Q: The target is the head-to-tail stopper from Actinomycetes.

Target sequence: MTFPFPAGETVTVVRAPLVDDGYGNQARDWPAAARTPHDGCAVAQGSRGGEAFTGDRNAVLSDLQVFMRPGADVVATDRLEVRGRTYEVVGEPFDWSSPFTGVRFGTVVYCNRVEG

Starting nanobody, numbered sequentially: EVQLLESGGGEVQPGGSLRLSCAASGFTIRYDAMSWYRQAPGKQREWVSTILATGVAMYAESVKGRFTISRDNAKNTLYLQMSSLRAEDTAVYYCAKLIPRKRGSPGQPSDYWGQGTLVTVKP

Backbone model:
Amino acid sequence: MTFPFPAGETVTVVRAPLVDDGYGNQARDWPAAARTPHDGCAVAQGSRGGEAFTGDRNAVLSDLQVFMRPGADVVATDRLEVRGRTYEVVGEPFDWSSPFTGVRFGTVVYCNRVEG
Amino acid sequence: EVQLLESGGGEVQPGGSLRLSCAASGFTIRYDAMSWYRQAPGKQREWVSTILATGVAMYAESVKGRFTISRDNAKNTLYLQMSSLRAEDTAVYYCAKLIPRKRGSPGQPSDYWGQGTLVTVKP
Repeated sequence: MTFPFPAGETVTVVRAPLVDDGYGNQARDWPAAARTPHDGCAVAQGSRGGEAFTGDRNAVLSDLQVFMRPGADVVATDRLEVRGRTYEVVGEPFDWSSPFTGVRFGTVVYCNRVEG
Repeated sequence: EVQLLESGGGEVQPGGSLRLSCAASGFTIRYDAMSWYRQAPGKQREWVSTILATGVAMYAESVKGRFTISRDNAKNTLYLQMSSLRAEDTAVYYCAKLIPRKRGSPGQPSDYWGQGTLVTVKP
């Protein structure tokens, strides 16, 4: 098994720090976000706007599916930059592994486009 | 309900070829990562190949260059074209629809599996 994918593309994880919003609450400071490129990713269209039919109760509806290396440092509150556009993570990143052999194929991140 | 039905297995001579099929129902194969696994007698089930929704294919090193995974979205069917077959390729081959696993969470759902199709490469 080969990771990262040799013909993959770069996906940038964008992680904003929490800051005081001036009213006693915390907010994400997106202009100050750290940006971490991840090479060798694969990107697929998600099922949110497609002709998908599913009897799979575990299916995640999203604009994109992003496949990253095993153990990729990405969390649910991150955004992703893909092909010059910004996406927000839907739910939590998932591991993609074999239950029989313990082989880890990668991290799957479902995400939706952020308008603007 | 998700169902996967493998076919195309059989006996072949070393160096021969076979094409396996996996007919999927209950979901649209286009949006999923689909895999082939195999299990030889007395061994653990091992990963063979995966195709992502993008069409990007990955292969175990032992089959790279000899096997080709593909799908026909219109027929909702996954394929494994096997060539240059060897005795060590003898196994029951399984089609799988992978479910991504939540990190560190108990009670995660299992992948969906077919019943398998037997490939025997004669010594």

A: All structures and effects on binding here come from computation rather than measurement.

Q: What does A33P+R101L+R103P do to the nanobody?

A: In CDR1, A33 rests against target W96. In CDR3, R101 pairs backbones with target D95, while R103 hydrogen-bonds to the target backbone at A72 and V74 and touches P93 and D95. Computed binding drops sharply, and no reliable pose emerges. The prolines may distort the loops, but no edit is isolated.

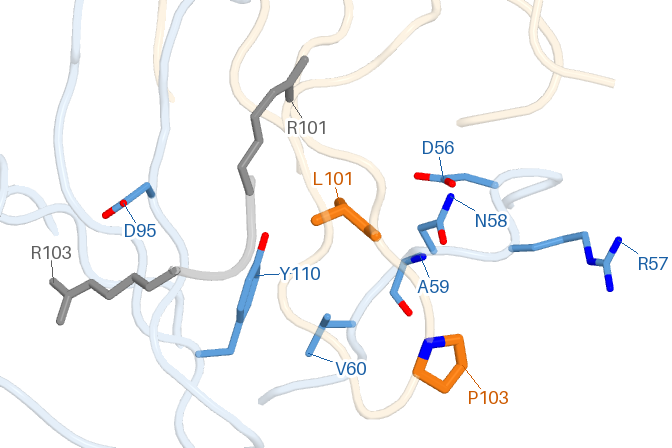
R103P and R101L overlaid on the parent's pose near target D56, N58 and D95, with old side chains gray, new ones orange and target residues blue. Only one of the repeated predictions is pictured each time, with dashes for its possible hydrogen bonds; the discussion ignores those that don't recur across predictions.

Q: What about R103K, at that arginine reaching target A72 and V74?

A: Computed binding is essentially unchanged, so the parent stays. Lysine keeps those hydrogen bonds and pairs backbones with target P93, suggesting that either long, positive side chain serves.

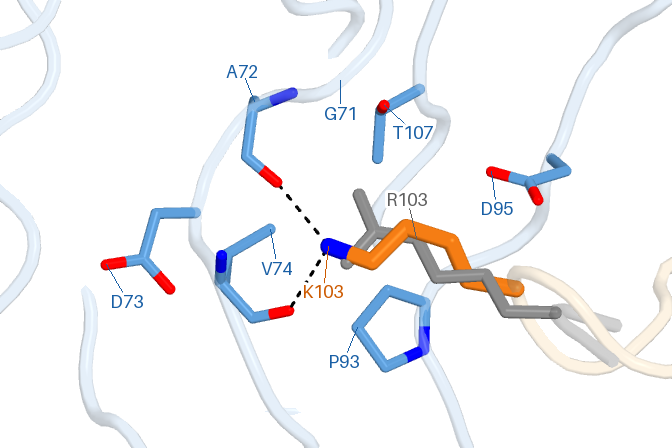
R103K beside target A72, V74, P93 and D95.

Q: And K97P?

A: K97, in CDR3, forms a salt bridge with target D56. This variant is a far poorer predicted binder, with no dependable placement. Proline removes the charge and restricts the backbone, and either could be responsible.

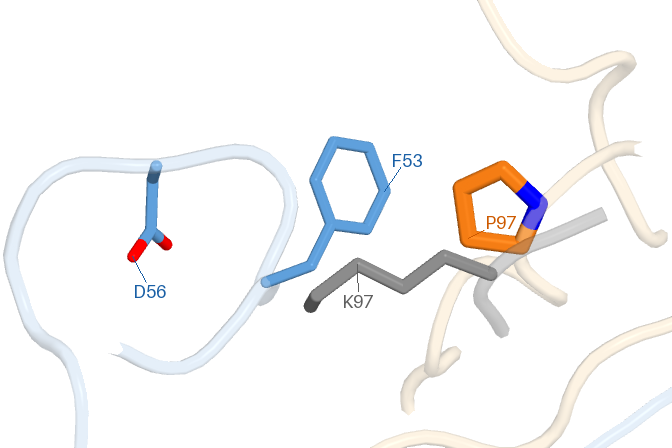
K97P near target F53 and D56.

Q: How does L52I+L98K+P109G fare?

A: L52, in CDR2, lies against target F5, F67 and W96. In CDR3, L98 also meets target W96, while P109 has no consistent partner. Computed binding falls steeply, leaving the pose uncertain. A charge beside the aromatic patch may be costly, though the other edits could contribute.

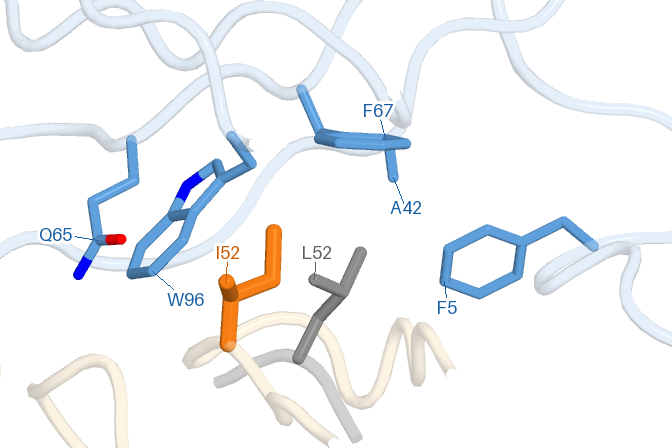
L52I among target F5, F67 and W96.

Q: What happens with L98I+K102W+R103W?

A: Within CDR3, L98 contacts target W96, K102 grazes target F94, and R103 bonds to target A72 and V74. The result is a much poorer predicted binder without a settled pose. The bulky tryptophans may not fit, but the cause is unresolved.

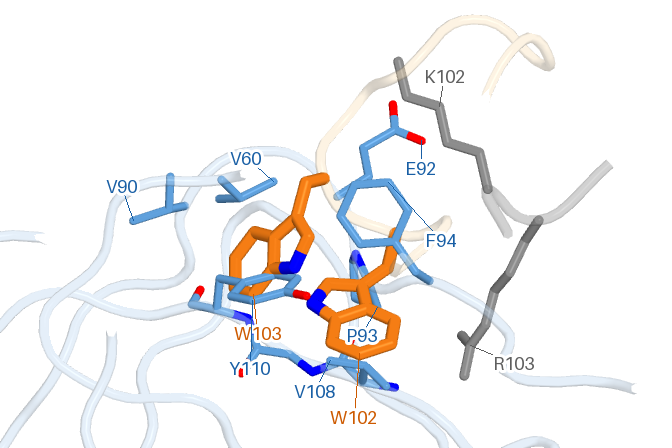
R103W and K102W overlaid on the parent's pose near target E92, F94 and Y110.

Q: And K97R+R101Y, changing the partners of target D56 and D95?

A: Computed binding holds about level, and the parent remains. R97 preserves the salt bridge, so positive charge probably matters there. Y101 loses the backbone pairing and only brushes target F94, while binder V2 and G26 let go of target D56 and G55.

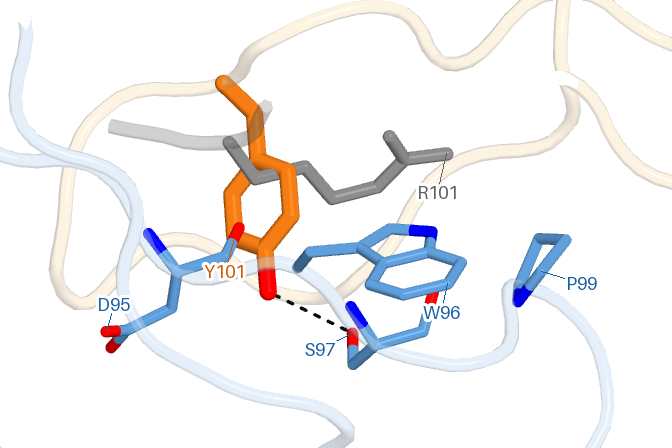
R101Y near target D95, W96, S97 and P99.

Q: What does R103P do alone, replacing the arginine that bonds to target A72 and V74?

A: Computed binding goes down, and the placement becomes unreliable. Unlike lysine, proline cannot donate those hydrogen bonds, which may explain the difference.

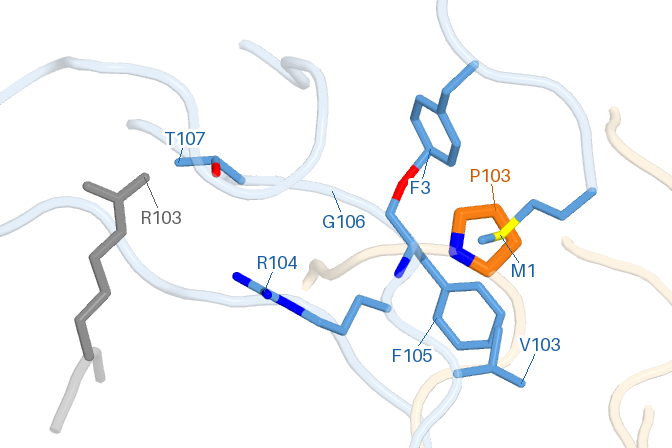
R103P overlaid on the parent's pose, with target M1, F3 and F105.

Q: What about A33I, at the CDR1 alanine against target W96?

A: It is a better predicted binder and becomes the parent. I33 keeps that contact and adds target F67, although binder M58 leaves target F3 and F5. The larger hydrophobic side chain probably fills space between the rings.

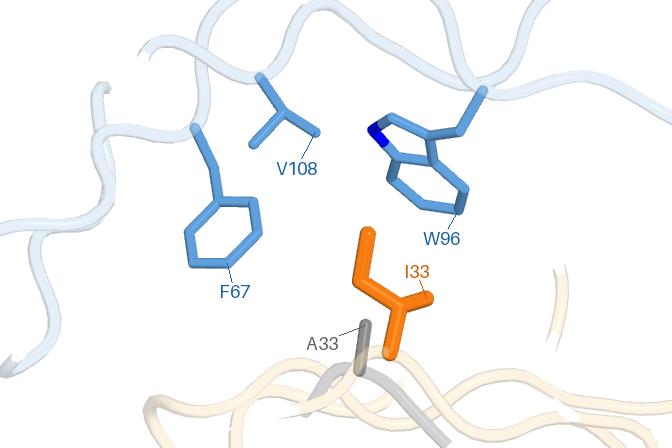
A33I beside target F67, W96 and V108.

Q: How does A53V+D111M compare with that parent?

A: A53, in CDR2, sits against target F67, and D111, in CDR3, skims target P99. Computed binding goes down a long way. V53 now meets target A44 and M111 meets target W96, while binder T54 and M58 lose contacts. Valine may crowd CDR2, but the contacts do not settle the cause.

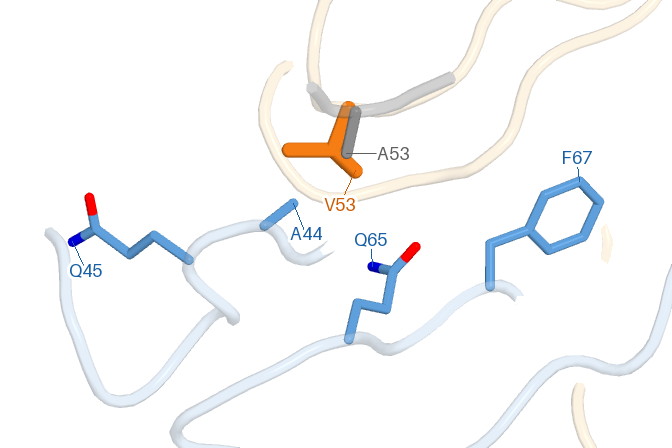
A53V near target A44, Q45, Q65 and F67.

Q: And T28S?

A: T28, in CDR1, hydrogen-bonds to the backbone of target F53. Computed binding hardly moves, so the edit is not kept. S28 has no lasting contact, suggesting those bonds contribute little.

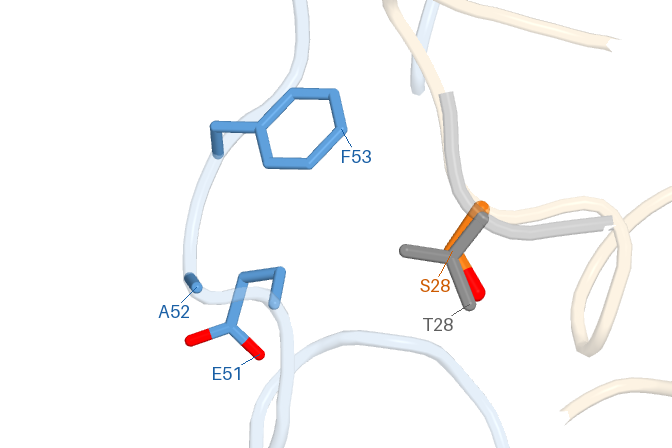
T28S near target E51, A52 and F53.

Q: What comes of R101L+D111Y?

A: R101 pairs backbones with target D95, and D111 lightly touches target P99. Computed binding goes up, and both edits join the parent. L101 lies against target E92 and F94, pairing backbones with E92, while Y111 hydrogen-bonds to target W96. Uncharged side chains may suit this aromatic stretch, though neither edit can take sole credit.

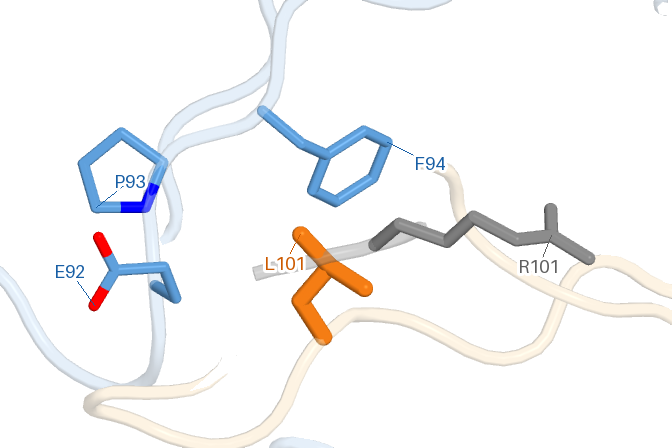
R101L beside target E92, P93 and F94, with the old binder overlaid on the new pose.

Q: What about I33P+L52F+Y111D?

A: I33 touches target F67, W96 and V108, L52 touches target F5 and F67, and Y111 bonds to target W96. This is a far poorer predicted binder. The pose shifts: P33 retains only target W96, F52 meets target F67, W96 and F105, and D111 just grazes target N58. A disturbed fit around the aromatic patch is a plausible cause.

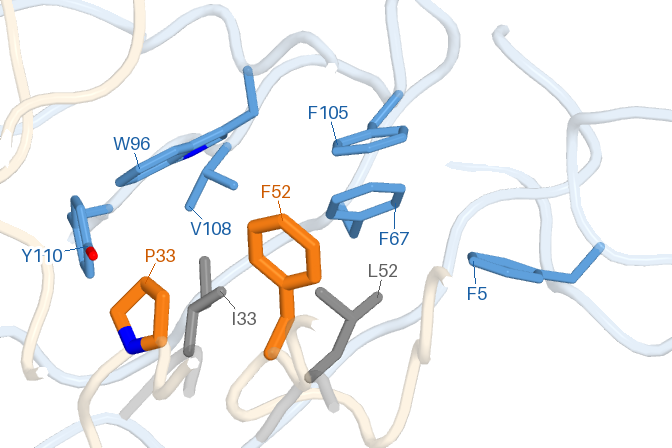
L52F and I33P among target F67, W96, F105 and V108.

Q: And I99Q?

A: I99, in CDR3, leans on target N58. The variant is a poorer predicted binder. Glutamine touches the same residue, so the contacts do not explain the loss.

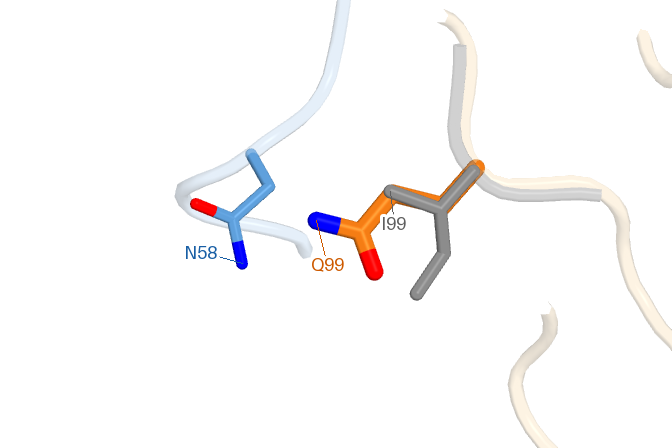
I99Q beside target N58.

Q: How does T28S+T54S+A57T do?

A: T28 now only brushes target A52 and F53. In CDR2, T54 contacts target A44 and F67, while A57 has no regular partner. Computed binding rises, making this the parent. S28 hydrogen-bonds to target E51, S54 skims target A42 through A44, and T57 grazes target M1. The new bond may help, but T28S alone is neutral in an earlier parent, so the gain cannot be assigned to it.

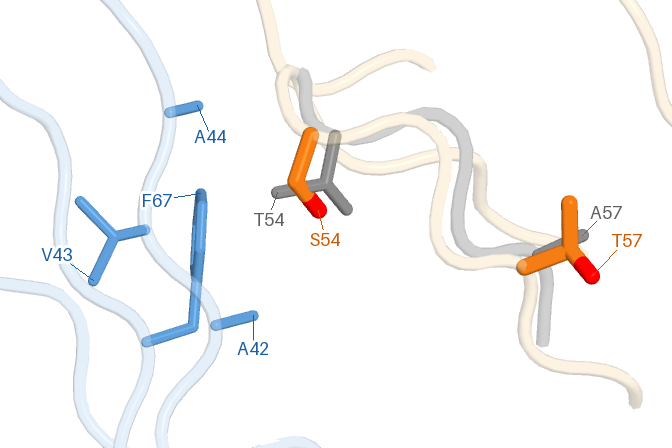
T54S and A57T with target A42, V43, A44 and F67.

Q: What does F27Y+Y31K change?

A: Both sit in CDR1. F27 barely reaches target D56, and Y31 lies along target Q45, G46 and S47. Computed binding goes down sharply. Y27 meets target F53, while K31 keeps target G46 and a backbone bond to target Q65 but loses the rest. Binder G26 also unpairs from target G55. Losing the ring at 31 may matter, as may a displaced loop.

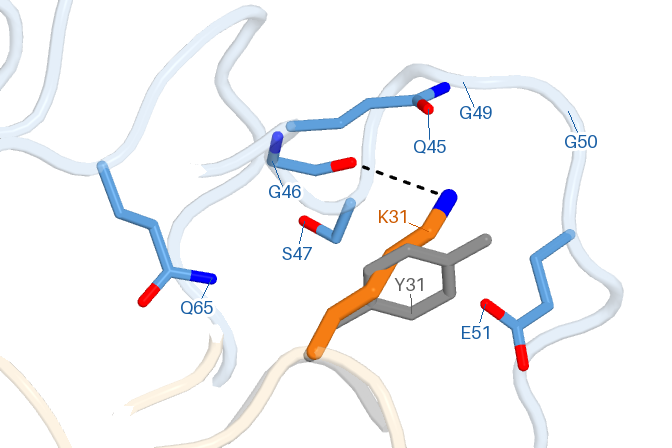
Y31K near target Q45, G46, S47 and Q65.

Q: And P100Y+R103S?

A: In CDR3, P100 nestles against target V60, F94 and Y110, and R103 now bonds to the target backbone at A76 and V89. The pair gives a poorer predicted binder. Y100 keeps proline's partners and adds target E92, but S103 makes no stable contact and binder L101 loses its backbone pairing. Serine is probably too short, though tyrosine may also unsettle the loop.

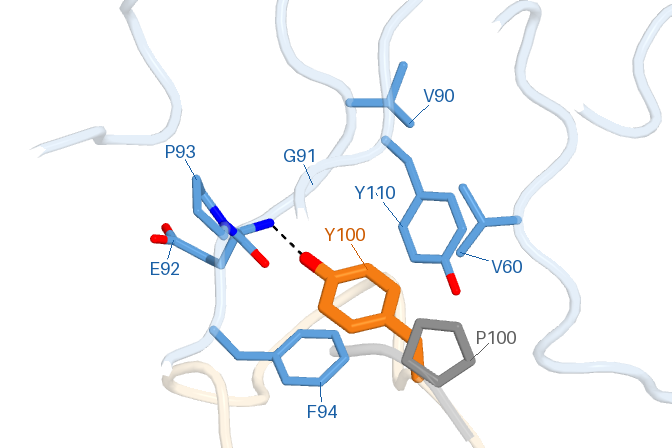
P100Y among target V60, E92, F94 and Y110.

Q: Which design is best overall?

A: The parent carrying T28S+A33I+T54S+A57T+R101L+D111Y, a far better predicted binder than the start, with a confidently modelled interface.

Its sequence: EVQLLESGGGEVQPGGSLRLSCAASGFSIRYDIMSWYRQAPGKQREWVSTILASGVTMYAESVKGRFTISRDNAKNTLYLQMSSLRAEDTAVYYCAKLIPLKRGSPGQPSYYWGQGTLVTVKP

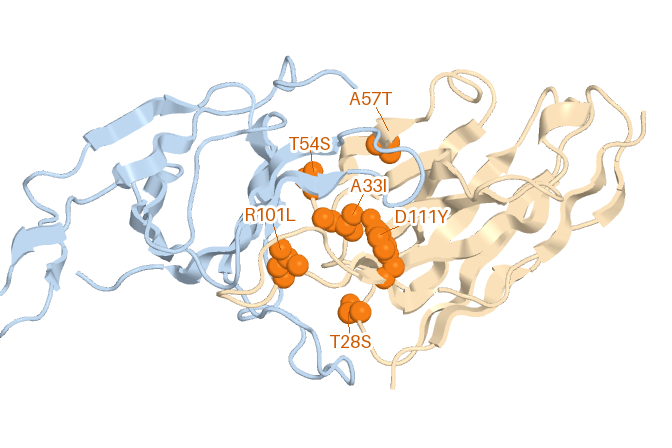
The final complex, with the target pale blue, the binder pale orange and side chains differing from the start as orange spheres.

Q: What does this target want from a binder?

A: The predictions favor hydrophobic cover for target F67, F94 and W96, supplied by binder I33, L52, L98, P100, L101, P109 and Y111. Only isoleucine at 33 shows a benefit in isolation. Framework Y37, R45, W47 and W113 cover the region around target F100 and F105, though no variant tests them.

Around that core, the predictions favor a positive residue at binder 97 for target D56, a long hydrogen-bond donor such as arginine or lysine at 103, isoleucine over glutamine at 99, and probably tyrosine at 31. Small polar residues at 28, 54 and 57 help as a group.

They disfavor proline at binder 97 or 103. Proline at 33, lysine at 31 or 98, valine at 53 and tryptophan at 102 and 103 also merit caution, although each appears only alongside other edits.